Nanobody variants against an ArsR family transcriptional regulator

The nanobody covers a mixed surface on its target, an ArsR family transcriptional regulator: a helix face rich in charged and polar side chains, neighbouring strands, and loops with small nonpolar patches. All structures and binding changes here come from a computational model of the interface, and none is measured.

Target sequence: MVDDDVAALAETFRLLGDPNRLRIVLSCLDGPVGVGALADRVGLSQSLVSHHLRLLRATRLLKAGKAGRQVFYSLPDCHVRDMLTNLIDHMTEPHDHGTDAENDDDGRDDGEVRLR

Starting nanobody: EVQLVESGGGVVQPGGSLRLSCAASGFNFKSYIMYWYRQAAGIERELIASIGVLGAIDYVDSVKGRFTISRDNSENTMYLQMNSLRAEDTGLYYCARRPTYDDVPIEEFLAGHYYWGQGTLVTVSS

Predicted starting complex, target first:
């Protein structure tokens, strides 16, 4: 695998790791949204949202389109859409985590310690 | 192919209740916002409720507090619980999904190129 390809992919995930950029992308899951509505939804100025949108367009995490004089943003394809919904589904799935209820936990151990 | 099949319509008295279902197939149901529309005789279809990918819900004012939209992504099914029904709720009820808007121009998305079911008839009469 070429290291430049991994670095480019890592940068894409780093951009999504910003909570404001992630909120902007998630706000587009239900359809195209204008800059003003995005700014209202995430609680940021339009200029700051426009800055984030330039980054998200450059990495193809969002695309822009026009309806008359207004610009709207949407997800670029079903791959990005399904990636987001699959991750959300994974994060909200029930997990099989039991507390070992041997009484009382003295918490820690593997034996002595660690981690399971 | 995208298929939407509504069921649960019928004849009820004013004040009654019905629960509509929309069974979806041919697409990744959980990834899409879904809609209920209704059409009374001589009137254009009107949006009455929507439920988003993350569960955001909207209703038209005339049904707020009386209708409840929900979805079960594991069963690929959307529901509309209709309570306190009135004569003006009479009409043909459709579930809908928009086309893949990821690749369409915004004006085509706004023009409502929807996938529709056949509709299920709700009649509220005394």

Numbering is sequential along each chain, with no antibody scheme. Of the nanobody's three binding loops, CDR1 lies along the target helix from R81 to D89, CDR2 covers target L29 and D30, and CDR3 stretches across target P32 and the strands. Each round mutates the baseline, meaning the best design so far.

Round 1 makes S31D in CDR1. The variant is predicted to bind the target worse. The serine rests against target R81, hydrogen bonds to it through the backbone, and also bonds to target D82 and T85. The variant has no reliable pose, but a carboxylate here would lose the hydroxyl donor and sit beside acidic D82, which may explain the decline. S31 stays.

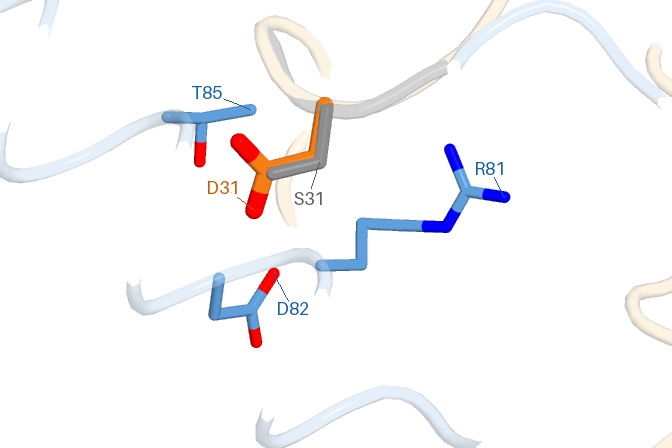
S31D laid onto the baseline pose near target R81, D82 and T85, with the old side chain gray, the new one orange and target residues blue. The close-ups each come from a single predicted structure, whose polar contacts are dashed; the text follows the consensus of the predictions, so the two can differ.

Round 2 tries G52K in CDR2. In this model, it appears to leave the nanobody no better or worse at binding. Glycine only grazes target D30, whereas lysine lies against it. The pose shifts, bringing binder K30 against target N86 and binder T100 against target R81, while binder I106 leaves target K66. These changes may offset one another, and the baseline keeps glycine.

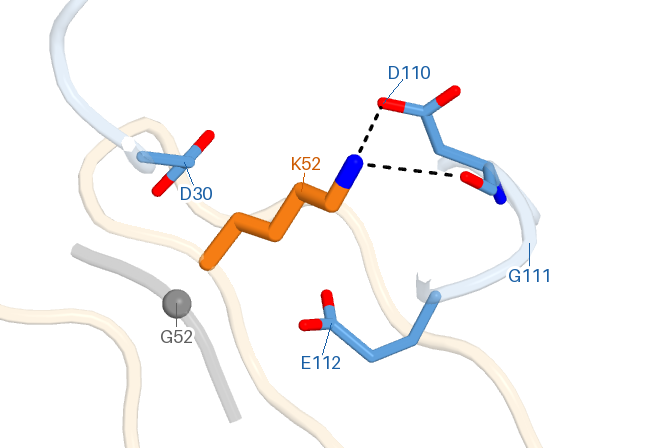
G52K with target D30, D110, G111 and E112.

Round 3 sets L54I, also in CDR2, against the baseline, and the variant's predicted binding is weaker. The leucine makes a hydrophobic contact with target L29. The model cannot place the variant with confidence. Isoleucine is equally nonpolar but branches closer to the backbone, so shape probably matters here, and leucine is retained.

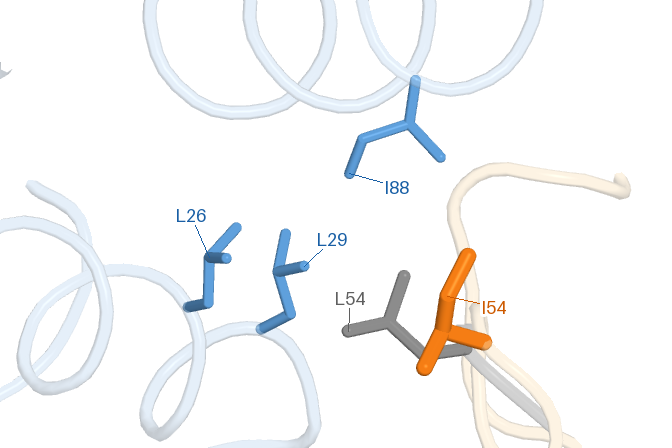
L54I laid onto the baseline pose, with target L26, L29 and I88.

Round 4 is K30T in CDR1, and in a word the prediction is worse. The lysine hydrogen bonds to target N86 and forms a salt bridge with target D89. No dependable pose emerges for threonine, which is uncharged and presumably too short to reach both partners. K30 stays.

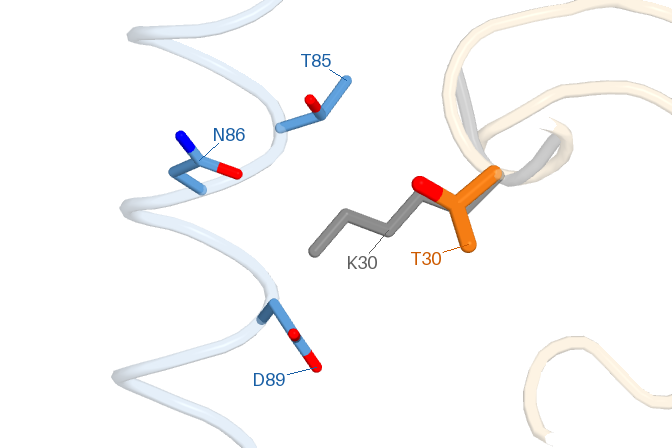
K30T laid onto the baseline pose, with target T85, N86 and D89.

Round 5 introduces F109M in CDR3, and the computed verdict for binding is impairment. The phenylalanine sits against target P32, a common pairing of an aromatic ring with proline. The variant's placement is uncertain, though a flexible methionine may cover that small patch less firmly. The mutation is dropped.

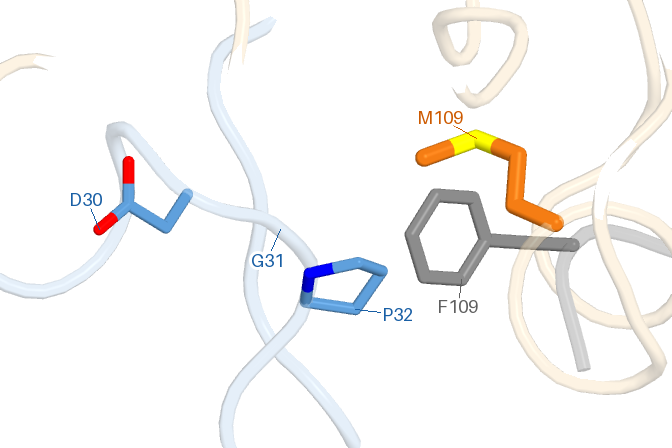
F109M laid onto the baseline pose, with target D30, G31 and P32.

Round 6 makes I106R in CDR3. This variant is expected to bind the target worse. The isoleucine nestles among target P32, F72 and the strand from G65 to A67. The model finds no convincing arrangement with arginine, whose long, charged side chain probably suits this largely nonpolar spot poorly. I106 stays.

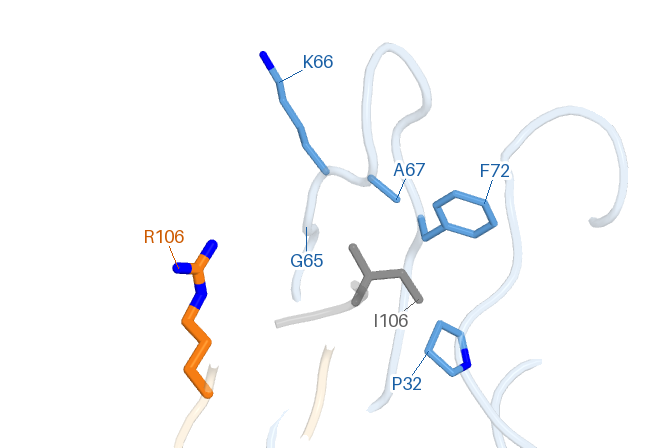
I106R laid onto the baseline pose, with target P32, G65, K66, A67 and F72.

Round 7 tries D102N in CDR3. In this model, it appears to leave the nanobody worse at binding. The aspartate makes a backbone hydrogen bond to target K63, touches target D77 and bonds to the backbone of target C78. Asparagine is nearly the same size, which points to charge or hydrogen-bond acceptance as the useful feature, although no trustworthy pose confirms it. D102 is kept.

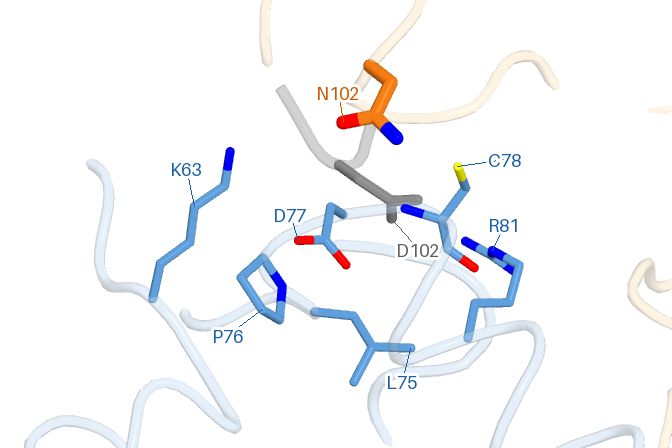
D102N with target K63, L75, P76, D77, C78 and R81.

Round 8 compares I106W with the baseline, and the variant's modelled binding is weaker. Tryptophan keeps the position hydrophobic, but its rigid double ring may be too large for the space isoleucine fills between target P32, F72 and the strand. With the pose unresolved, crowding remains an inference. The baseline is unchanged.

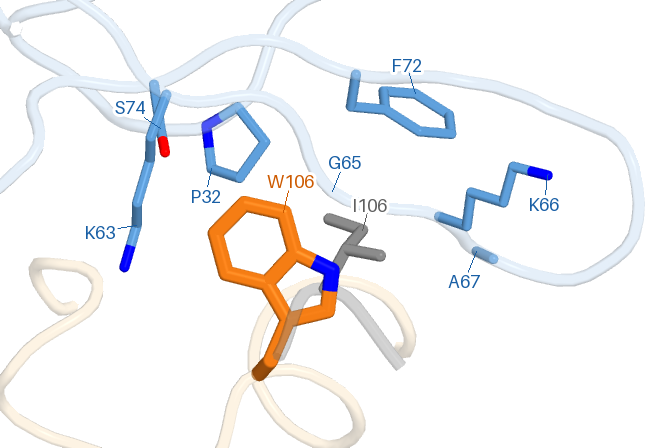
I106W among target residues including P32, G65, A67 and F72.

Round 9 is S31R, and the one-word summary of its predicted binding is worse. Arginine might seem a match for target D82, but the serine it replaces also lies directly against target R81. The variant cannot be placed reliably. Since both charges fare worse here, the position probably favors a small, neutral hydrogen-bonding group, and serine remains.

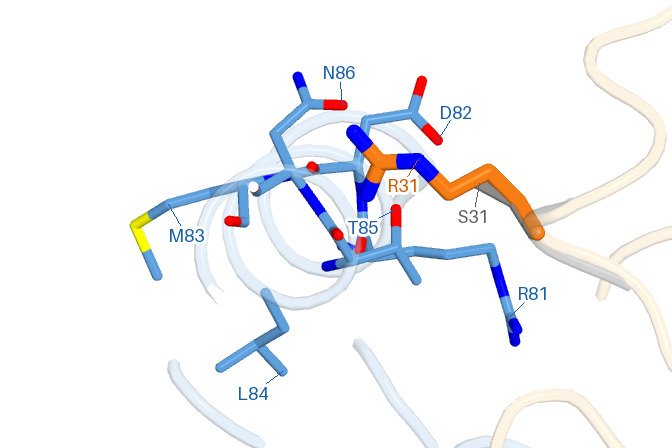
S31R laid onto the baseline pose, with target residues R81 through N86.

Round 10 introduces Y101S in CDR3, and the computed verdict is a large improvement in binding. The tyrosine leans on target G31 and R81 and hydrogen bonds to R81. Serine gives these up for a backbone hydrogen bond to target K63 and a hydrogen bond to target S74. Removing the ring plausibly lets the loop settle against the strands, where a small hydroxyl finds a partner. Y101S enters the baseline.

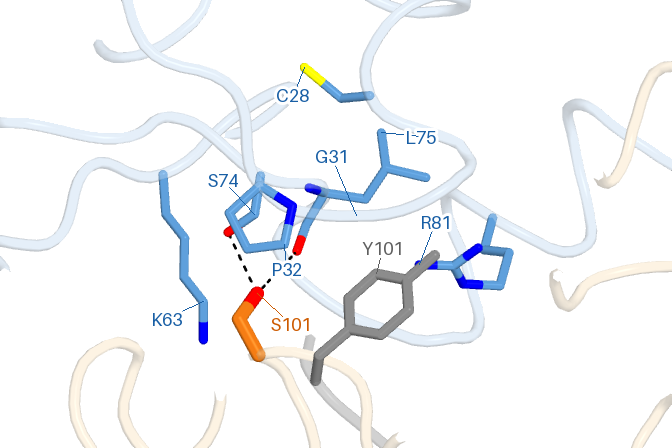
Y101S with target residues including G31, K63, S74 and R81.

Round 11 makes N28H in CDR1. The variant is predicted to bind the target worse than the new baseline. Asparagine and histidine both touch target D82 and hydrogen bond to it. The pose shifts, but the contacts do not explain the loss. N28 stays.

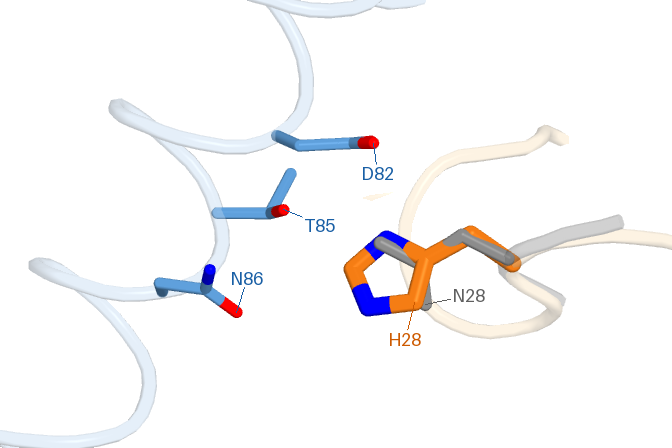
N28H with target D82, T85 and N86.

Round 12 tries T100D in CDR3. In this model, it appears to leave the nanobody better at binding. Threonine simply rests on target R81, while aspartate forms a salt bridge with it and touches target C78. As the pose adjusts, binder S101 trades its bond to target S74 for one to the backbone of target P76. Binder S31 and F109 gain packing against target T85 and S74 respectively, and binder I106 loses target F72. The new charge pair is the likeliest source of the gain, and T100D is carried forward.

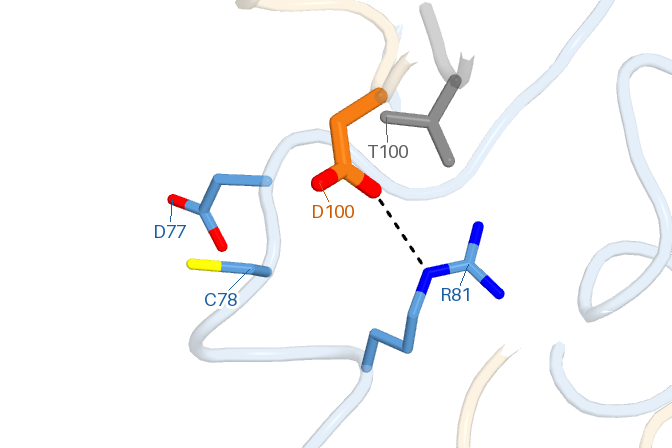
T100D with target D77, C78 and R81.

Round 13 sets H113Y in CDR3 against the baseline, and predicted binding is far weaker. The histidine has no consistent contact with the target and the variant has no settled pose, so contacts offer no explanation. An effect on the loop's own shape is possible. H113 is kept.

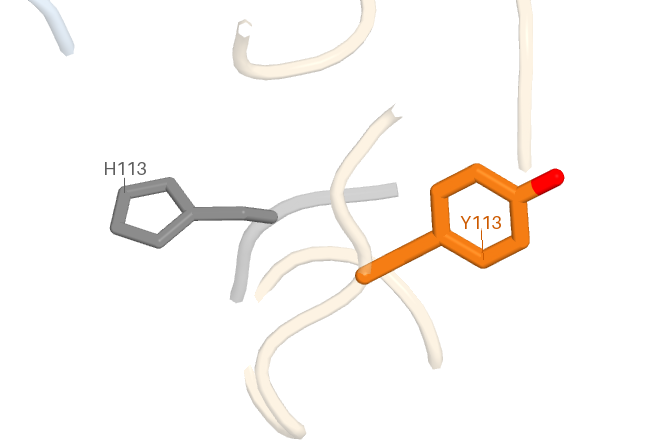
H113Y laid onto the baseline pose, with no target residue near enough to draw.

Round 14 is D100K, and in short the prediction is far worse. The mutation removes the aspartate that touches target C78 and pairs with target R81, putting a positive charge in its place. The model cannot confidently position this variant, but repulsion from R81 would fit the order at this site: acidic ahead of neutral, with basic strongly disfavored. D100 stays.

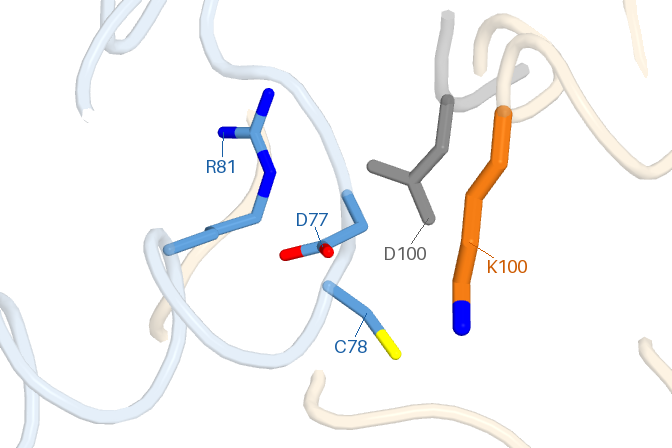
D100K laid onto the baseline pose, with target D77, C78 and R81.

Round 15 introduces R98P and F109I together in CDR3, and the computed verdict is improvement. The arginine touches target P32, whereas proline makes no lasting target contact. Isoleucine keeps the phenylalanine's contact with target P32 but not with S74. Nearby, binder D100 exchanges packing on target C78 for a bond to its backbone and packing on target D77. Binder S101 regains target S74 while losing a bond to the P76 backbone, and binder S31 loses its packing on target T85. Proline may stiffen the loop, and isoleucine may fit more snugly than the flexible methionine of round 5, but neither mutation can be credited alone. Both join the baseline.

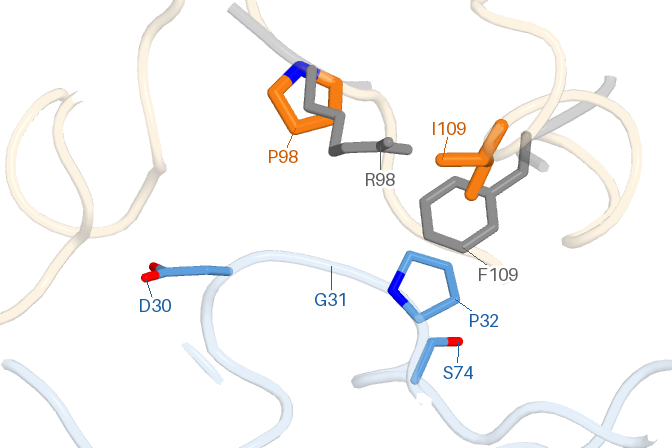
R98P and F109I with target D30, G31, P32 and S74.

Round 16 makes G52D. The variant is expected to bind the target far worse. Where glycine just brushes target D30, aspartate brings a like charge close. Binder V53 loses its backbone hydrogen bond to D30 and binder L54 comes off target L29, though binder S31 regains packing on target T85. Lysine is tolerated here on an earlier baseline, so repulsion seems a better explanation than size. G52 remains.

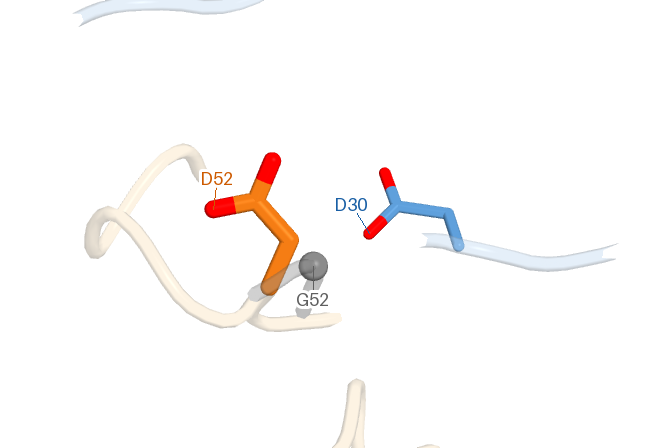
G52D with target D30.

Round 17 tries I106E. In this model, it appears to leave the nanobody far worse at binding. The isoleucine now contacts target P32, A64, G65, F72 and S74. Glutamate keeps only G65 and adds a hydrogen bond to the backbone of target K66. The pose moves, binder S101 loses its backbone pairing with target P76, and binder E107 and I109 leave target A67 and P32 respectively. The new polar bond apparently cannot replace a hydrophobic anchor for the loop. I106 stays.

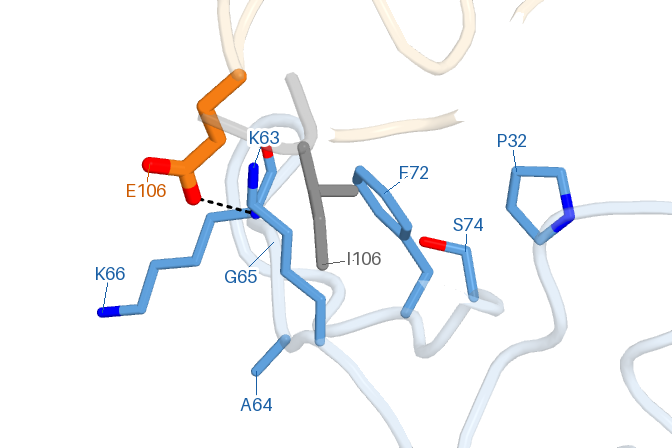
I106E with target residues including P32, G65, K66, F72 and S74.

Round 18 compares D100T plus S101Y, which restores both starting residues, with the baseline, and modelled binding is weaker. Threonine holds none of the aspartate's contacts with target P76, D77, C78 and R81. Tyrosine keeps the backbone bond to target K63 and returns to target G31 and R81, giving up the serine's bonds to target S74, L75 and P76. In the shifted pose, binder D102 takes over the R81 salt bridge and touches target D77 and C78, which may soften the loss, while binder N28 leaves target D82 and binder K30 loses packing on target D89. The result agrees with rounds 10 and 12, and D100 and S101 are kept.

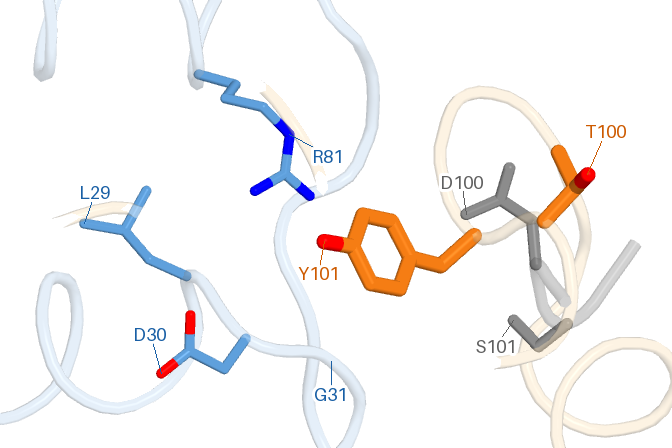
D100T and S101Y, with the old binder laid onto the new pose beside target L29, D30, G31 and R81.

The best design overall is the round 15 variant, carrying R98P, T100D, Y101S and F109I. It is predicted to bind far better than the start, and its interface is modelled with confidence.

Final nanobody: EVQLVESGGGVVQPGGSLRLSCAASGFNFKSYIMYWYRQAAGIERELIASIGVLGAIDYVDSVKGRFTISRDNSENTMYLQMNSLRAEDTGLYYCARPPDSDDVPIEEILAGHYYWGQGTLVTVSS

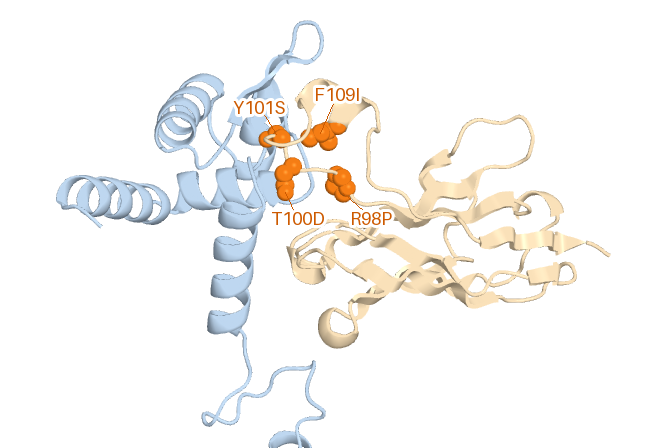
The whole final complex, with the target pale blue, the binder pale orange and side chains that differ from the start as orange spheres.

Along the target helix, the predictions favor well-matched polar groups in CDR1: asparagine at 28 for target D82, lysine at 30 for target N86 and D89, and a small serine at 31 among target R81, D82 and T85. In CDR2 they favor leucine at 54 against target L29, with V53 bonding through its backbone to target D30. In CDR3 they favor aspartate at 100 to pair with target R81, serine at 101 to bond along target K63 and S74 to P76, and aspartate at 102, which in the final model forms a salt bridge with target K63 despite lying near target D77. The nonpolar patch around target P32 and F72 is best covered by isoleucine at 106, supported by binder L110 and I109, the last tested only together with P98.

The predictions disfavor an acid at binder position 52, a base at 100, either charge at 31 or 106, and bulky rings at 101 or 106. They also caution against assuming that a similar side chain is interchangeable, as at 54 and 102, or that a residue without steady target contact, such as binder H113, is free to change.